# A minibinder on the strands and loops of a FecR domain

The surface this binder covers is a pair of β-strands and their adjoining loops on a FecR domain-containing protein from Betaproteobacteria. The 80-residue binder pairs its first strand with one target strand and lays its second helix alongside the other.

Target sequence: MKITWLGRLSCSAILGLAFSSPVVAQASAAGATAQVWVAQVKVSRGIVRIERGGQRFPSPVGARLKVGDAVITEANGSVGLMFADNSTLSMGPAGEVQLKTFNYDPTTYLGAFDAFVKQGTVSLQAGNLAQGAPDSVKISTPQAEVKGNARQFMVNVEENK

Starting binder: SKYDLEVIADLSLAPLTLEEYKEKAEAVREYFERVKNKEGIEVEEREDGIFSLKFLPAKSEKEKEERQKILEEFVEIISQ

In silico complex, binder last:
Amino acid sequence: MKITWLGRLSCSAILGLAFSSPVVAQASAAGATAQVWVAQVKVSRGIVRIERGGQRFPSPVGARLKVGDAVITEANGSVGLMFADNSTLSMGPAGEVQLKTFNYDPTTYLGAFDAFVKQGTVSLQAGNLAQGAPDSVKISTPQAEVKGNARQFMVNVEENK
Amino acid sequence: SKYDLEVIADLSLAPLTLEEYKEKAEAVREYFERVKNKEGIEVEEREDGIFSLKFLPAKSEKEKEERQKILEEFVEIISQ
Repeated sequence: MKITWLGRLSCSAILGLAFSSPVVAQASAAGATAQVWVAQVKVSRGIVRIERGGQRFPSPVGARLKVGDAVITEANGSVGLMFADNSTLSMGPAGEVQLKTFNYDPTTYLGAFDAFVKQGTVSLQAGNLAQGAPDSVKISTPQAEVKGNARQFMVNVEENK
Repeated sequence: SKYDLEVIADLSLAPLTLEEYKEKAEAVREYFERVKNKEGIEVEEREDGIFSLKFLPAKSEKEKEERQKILEEFVEIISQ
């Protein structure tokens, strides 16, 4: 597995991930908070934090995420996340993304993935969910949604305020 | 920046055969020619196989719907 980037007009330094074996034994989508970890930080540079329940935590490599978490990078920060379906999400400096939805059933290949990018540069390398249920995978922004197979995309969202 | 959303696709990052790559790249080029004159949209192939689609802020709900449709069409071309 890899996360690959174009050298682009921004100063984003989103590092590729070559980790192909994150296995997460997890329950599929639960209606209540089931404390199911859906992703793990694989790359963390500069200042990166997790916001959960109004509280903020550092986001070192190995930190785990659950639905509802937001990840925030400062001007010197960047982060790479790997999800239970082996999809990866990378975010460059000065970004904010919230994990709105993630569930994945490896038996049926069904589930959903919704990451809301409030601002910044985000790339999604699709995993097994995007191949098995592409219509349930999206990156959302304040202005639009990128639905279907978001396997090869990078979005750059300017903050609207 | 005057744009509120940019979507960039790099076909070299996909697990495509050479023929699939050529077909997708040409399909995107043809699509960009069809939409390049629409208001509030800028399209560009930055390097071979690297495509940028940018949107200015929408002025109406109708423009928001058109932007969403254009984005969905772009994504569909490069996702198949």

Structures and binding effects alike are computed, not measured, and may be mistaken. Each candidate is made from the best design so far and compared with it. Swaps are always in the binder, and residues numbered above 80 always belong to the target.

## The loop after the first strand, and the helix face

Leu13Lys/Ile50Val changes a loop residue and a third-strand residue, neither in steady contact with the target. In the calculations, the pair appears to compromise binding and is dropped. Lys13 grazes Gln152 and binder Glu6 settles against Asn156, but these contacts do not explain the loss.

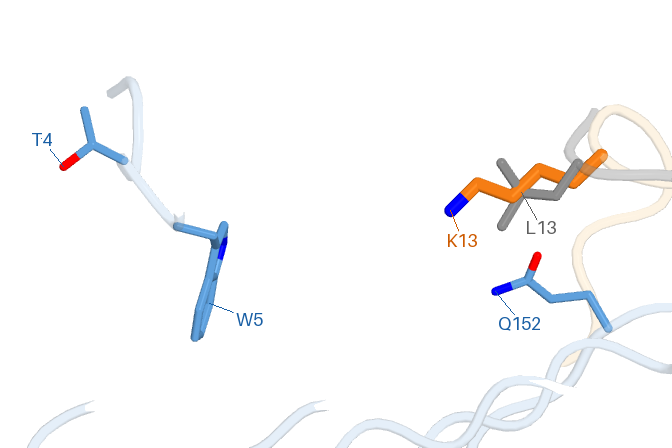
Leu13Lys, with the old side chain gray, the new one orange, and target Thr4, Trp5 and Gln152 blue. Dashes in these pictures mark polar contacts in a single prediction; the description keeps to bonds found in a majority of the models.

Val75Met changes a helix residue that rests on Val146. The swap gives a greatly improved predicted affinity and is carried forward. Methionine keeps Val146 and also reaches Phe153, while binder Ser79 and Gln80 gain hydrogen bonds to Asn149. The longer, flexible side chain probably fills a hydrophobic space that valine fills only partly.

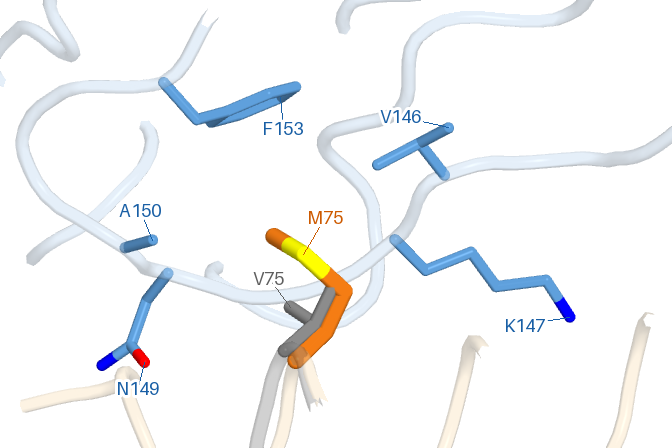
Val75Met among target Val146, Asn149 and Phe153.

## The paired strand and the chain ends

Tyr3Phe/Ile8Leu/Ser79Thr alters Tyr3, which grazes Glu158; Ile8, which pairs with and leans on Met154; and Ser79, which hydrogen-bonds to Asn149 and Ala150. All told, the variant is predicted to bind more weakly and is set aside. Leu8 keeps only the backbone pairing, and Thr79 touches the target loop without hydrogen bonding. Binder Gln80 also loses its bond to Asn149. A loosened C-terminus may contribute, though the swaps cannot be separated.

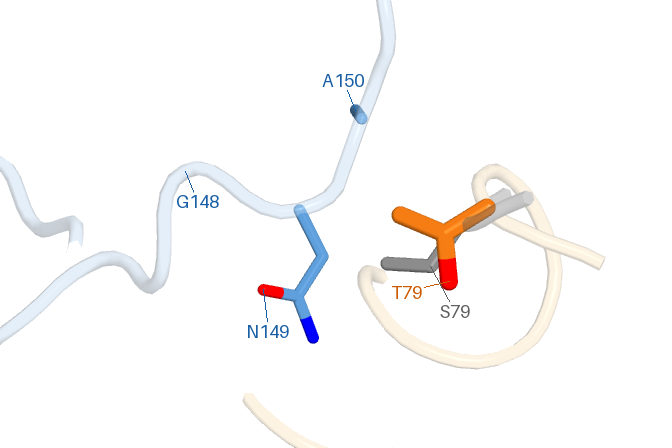
Ser79Thr beside target Gly148, Asn149 and Ala150.

Lys64Ser/Ser79Asn replaces the same serine and a helix lysine with no steady contact. Computed affinity decreases relative to the best design so far. Ser64 brushes Gln143, and Asn79 still bonds to the loop, but no longer to the Asn149 backbone. Binder Ile78 and Gln80 lose their contacts too, suggesting that the larger amide displaces its neighbours.

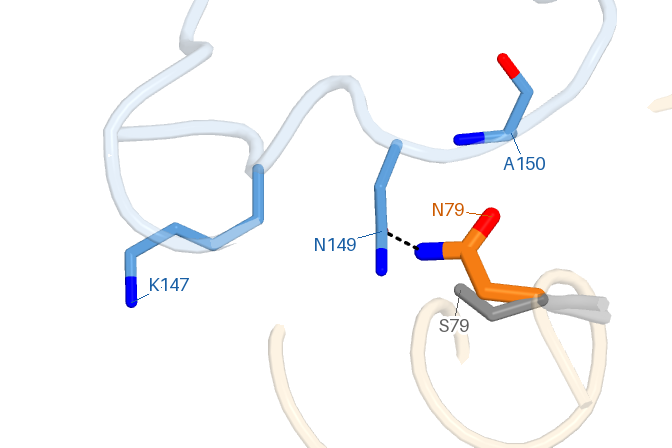
Ser79Asn near target Lys147, Asn149 and Ala150, with the old binder laid onto the new pose.

Glu6Val/Ile78Leu changes a glutamate hydrogen-bonded to Asn156 and an isoleucine resting on Ala150. This candidate underperforms the best design so far in modelled binding. Val6 preserves the backbone pairing but cannot form the side-chain bond. Leu78 still meets Ala150, yet binder Ser79 and Gln80 lose backbone bonds with Asn149. Either polar loss could matter.

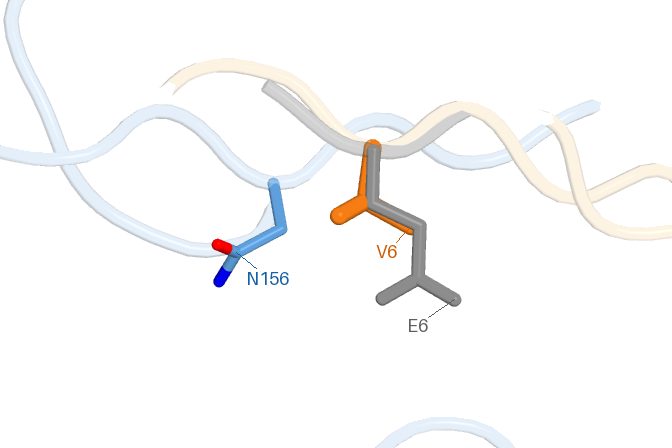
Glu6Val opposite target Asn156, with the old binder laid onto the new pose.

Lys2Gln replaces a lysine that only skims Lys161. By prediction, the swap appears neutral, and it is not kept. Glutamine finds no lasting partner, so this side chain probably contributes little.

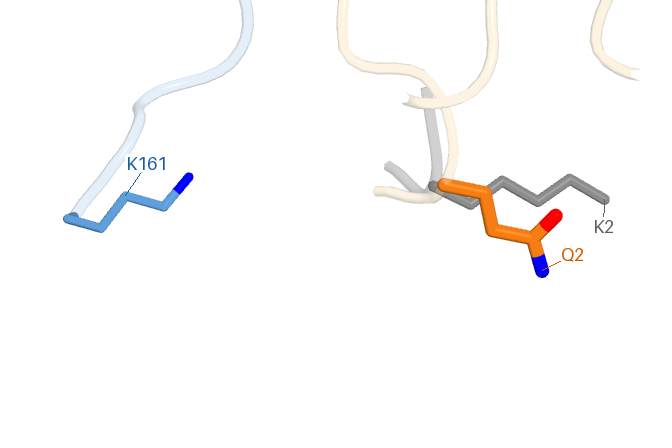
Lys2Gln near target Lys161.

## The middle of the helix and the interface rim

Gln68Lys replaces a helix glutamine that lies against Glu145 and hydrogen-bonds to its backbone. Introduced into the binder, it severely compromises predicted affinity. Lys68 makes no steady contact, and binder Ser79 loses a bond to Asn149. A positive charge near a glutamate looks attractive, but it apparently cannot substitute for an amide placed against the backbone.

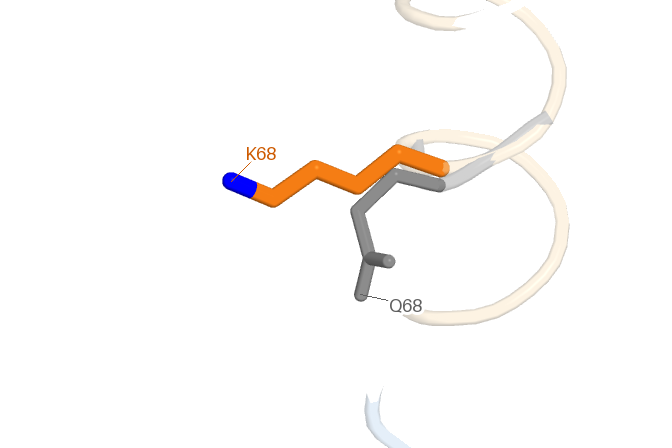
Gln68Lys, with the old binder laid onto the new pose and no target residue close enough to draw.

Leu13Ser shortens a loop residue that now rests on Gln152. Overall, the variant is expected to bind no differently, and leucine stays. Serine hardly reaches Gln152 and binder Glu6 loses its side-chain bond to Asn156, suggesting that both interactions are dispensable.

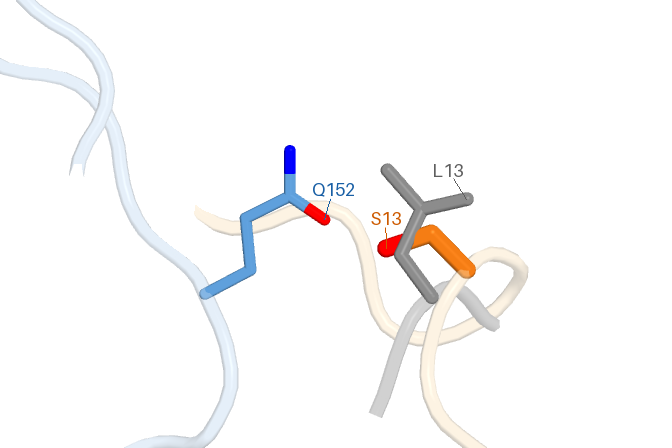
Leu13Ser beside target Gln152.

Leu71Tyr changes a helix leucine seated on Val146. Against the best design so far, predicted affinity falls sharply. No reliable bound arrangement emerges, so there are no new contacts to read. The likely cause is that a rigid, hydroxyl-tipped ring does not fit the nonpolar space leucine occupies.

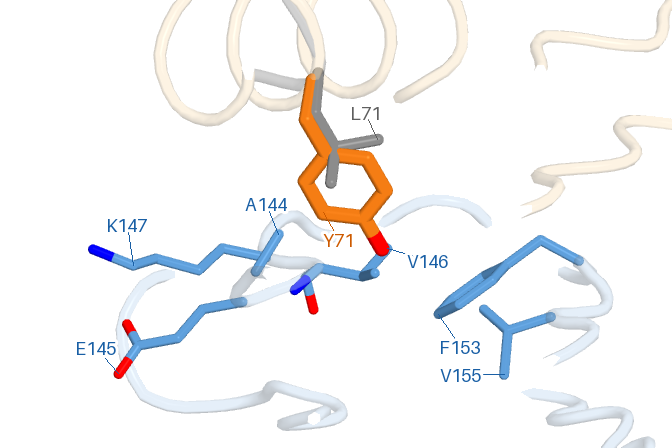
Leu71Tyr laid onto the earlier design's pose, near target Val146, Phe153 and Val155.

Ile8Asn/Leu13Val changes the side chains lying on Met154 and Gln152, respectively. The candidate matches the best design so far in computed binding and is not adopted. Asn8 keeps the backbone bond to Met154, and Val13 shifts to Arg151. At position 8, strand pairing seems to matter more than side-chain packing.

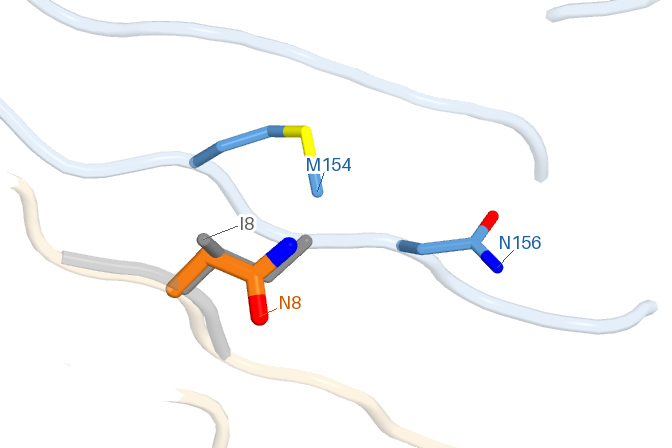
Ile8Asn beside target Met154 and Asn156.

Lys64Arg/Glu72Leu/Ser79Asp alters the unengaged Lys64, a glutamate that grazes Lys147, and the serine bonded to Asn149 and Ala150. In the model, the combination appears to weaken binding. Arg64 brushes Gln143 and Leu72 has no steady partner. Asp79 keeps bonds to the loop backbone, but binder Ile78 and Gln80 disengage as they do with asparagine, again hinting at limited room.

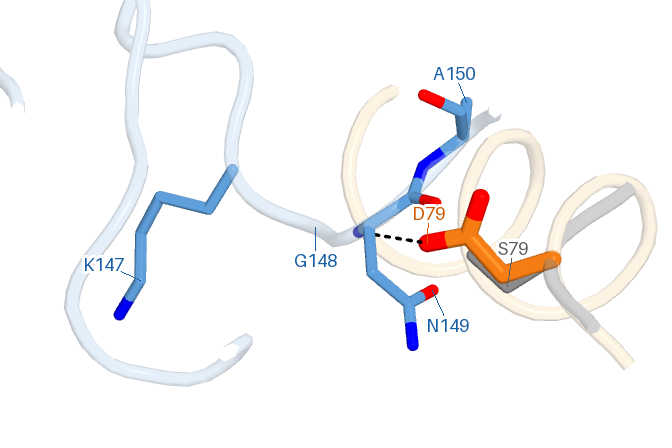
Ser79Asp against target Gly148, Asn149 and Ala150, with the old binder laid onto the new pose.

## The start of the strand and the nonpolar centre

Asp4Arg/Leu13Lys changes an aspartate that touches Gln143 and pairs with the Glu158 backbone, along with the leucine on Gln152. Together they give an improved predicted affinity, and both are carried forward. Arg4 keeps the pairing and bonds to Asn160, while Lys13 only skims Arg151 and Gln152. Binder Lys2 now pairs with Asn160, and binder Tyr3 engages Pro142 and Gln143. The longer strand pairing plausibly explains the gain, although neither swap is tested alone.

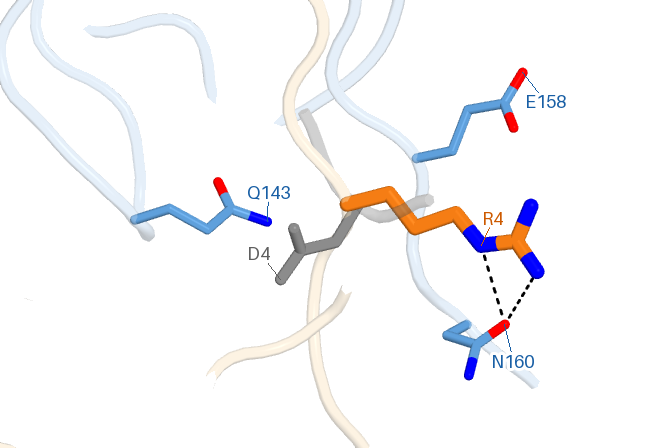
Asp4Arg among target Gln143, Glu158 and Asn160.

Ser1Ala/Leu71Arg/Ile78Thr alters the free first residue and the side chains resting on Val146 and Ala150. All told, the variant is predicted to bind far more weakly, with no dependable placement on the target. Burying a charge at position 71 is the leading suspect, given the tyrosine result there, but the other swaps may contribute.

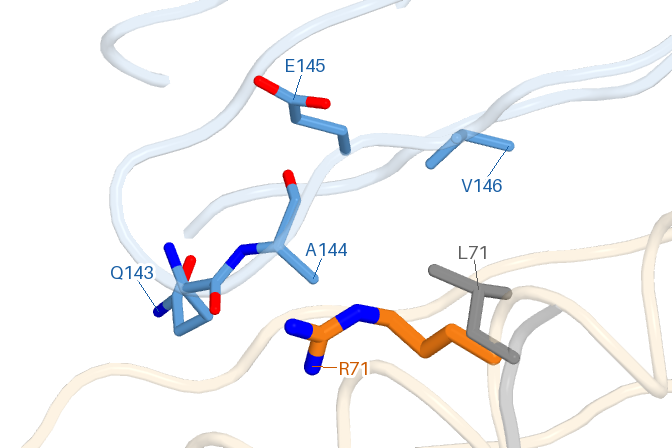
Leu71Arg laid onto the earlier design's pose, near target Ala144, Glu145 and Val146.

Val7Asn/Lys13Tyr changes a strand valine now touching Val146 and the lysine skimming Arg151 and Gln152. Computed affinity drops steeply, and no convincing complex forms. Since position 13 accepts several other side chains, a polar amide at nonpolar position 7 is the likelier cause, though the tyrosine cannot be excluded.

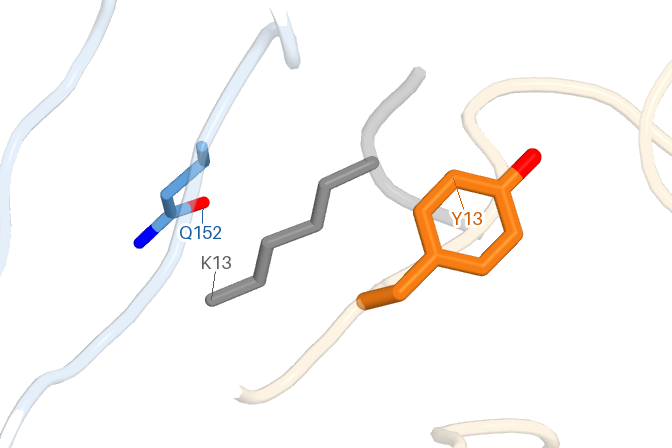
Lys13Tyr laid onto the earlier design's pose, beside target Gln152.

Ser1Lys/Met75Val changes the free first residue and the methionine spanning Val146 and Phe153. This candidate falls short of the best design so far in predicted binding. Lys1 grazes Glu159, Val75 touches only Phe153, and binder residues 78 to 80 lose contacts with the target loop. This mirrors the earlier single swap and suggests that methionine helps seat the end of the helix.

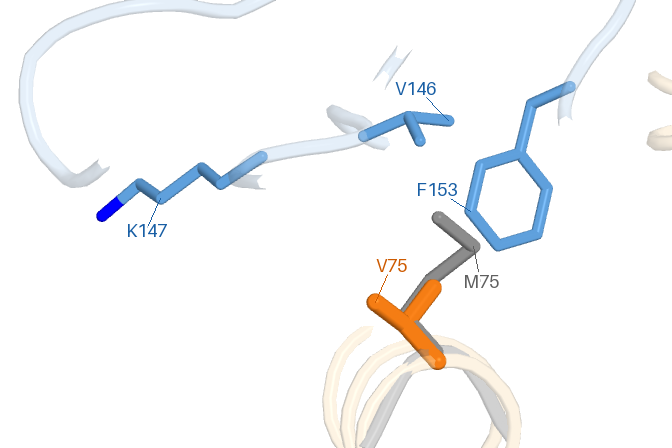
Met75Val near target Val146, Lys147 and Phe153, with the old binder laid onto the new pose.

## Strand side chains and the flanking loops

Val7Ile/Pro15Asn alters the valine on Val146 and a loop proline on Arg151. In the calculations, the pair appears neutral and is not retained. Ile7 lies against Val155, and Asn15 still meets Arg151. Isoleucine presumably serves because it preserves valine's branched, nonpolar character.

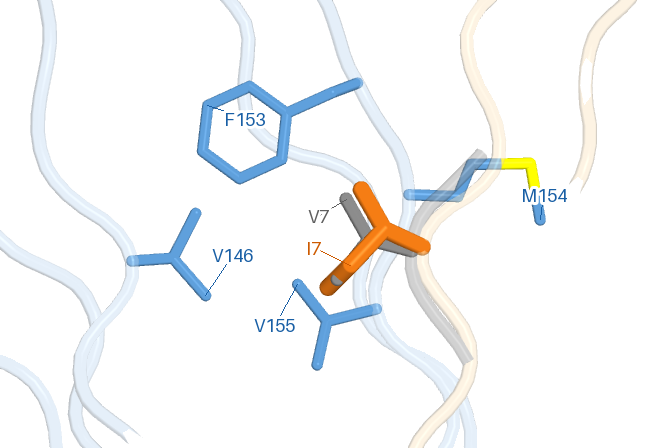
Val7Ile among target Val146, Phe153 and Val155.

Glu6Thr/Ser79Leu changes the glutamate paired with Asn156 and the serine bonded to Asn149. These swaps leave predicted affinity reduced. Thr6 maintains the pairing, while Leu79 covers Gly148 to Ala150 without hydrogen bonds, and binder Ile78 and Gln80 disengage. Added nonpolar bulk seems a poor exchange for those interactions.

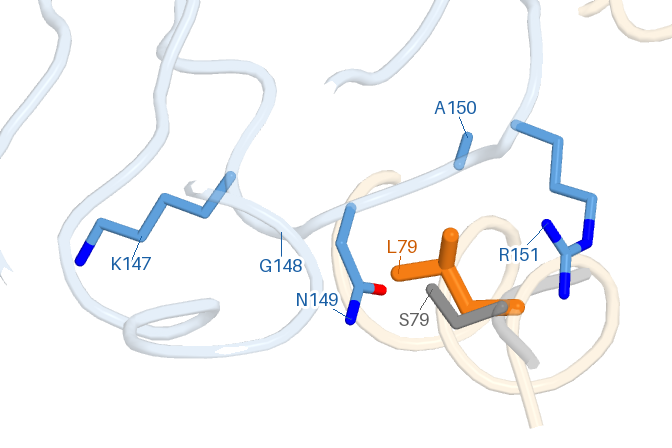
Ser79Leu against target Gly148, Asn149 and Ala150.

Arg4Ser/Pro15Asn/Glu72Asp alters the arginine bonded to Glu158 and Asn160, the proline on Arg151, and a glutamate now in a salt bridge with Lys147. Overall, the variant is predicted to bind more strongly, and all three swaps are kept. Ser4 retains only the backbone pairing with Glu158, Asn15 leaves the target, and Asp72 preserves the salt bridge. These contacts do not account for the gain, and no single swap can be credited.

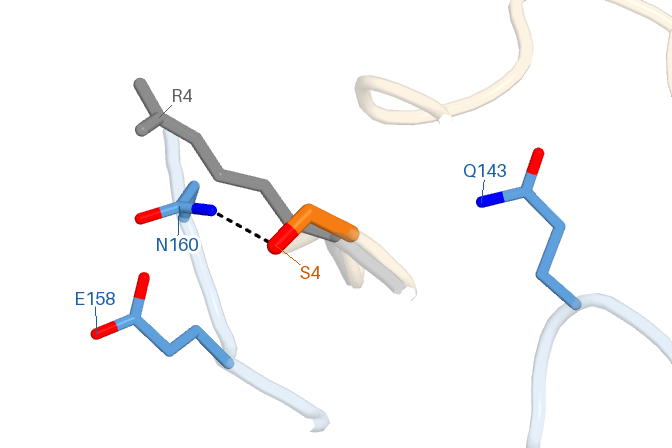
Arg4Ser near target Gln143, Glu158 and Asn160, with the old binder laid onto the new pose.

## The interface as a whole

The best design overall carries Asp4Ser/Leu13Lys/Pro15Asn/Glu72Asp/Val75Met. It is predicted to bind far better than the starting binder, through a confidently modelled interface.

Final sequence: SKYSLEVIADLSKANLTLEEYKEKAEAVREYFERVKNKEGIEVEEREDGIFSLKFLPAKSEKEKEERQKILDEFMEIISQ

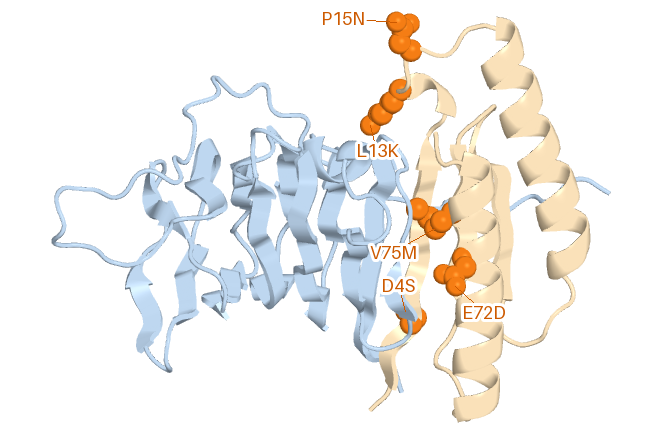
The final complex, with the target pale blue, the binder pale orange, and side chains that differ from the start as orange spheres.

The predictions favor a binder strand whose positions 2, 4, 6 and 8 pair through the backbone with target Asn160, Glu158, Asn156 and Met154. Side chains at 2, 4 and 8 have some freedom, as do loop positions 13 and 15.

Around target Val146 and Phe153, they favor fitted nonpolar residues: methionine at 75, leucine at 71, and valine or isoleucine at 7. Polar contacts frame this centre, with glutamine at 68 bonding to the Glu145 backbone, an acid at 72 meeting Lys147, and a small serine at 79 bonding to Asn149. They argue against tyrosine at 71, lysine at 68 and valine at 75. On the less direct evidence of combined swaps, they also disfavor a charge at 71, a polar residue at 7, and side chains larger than serine at 79.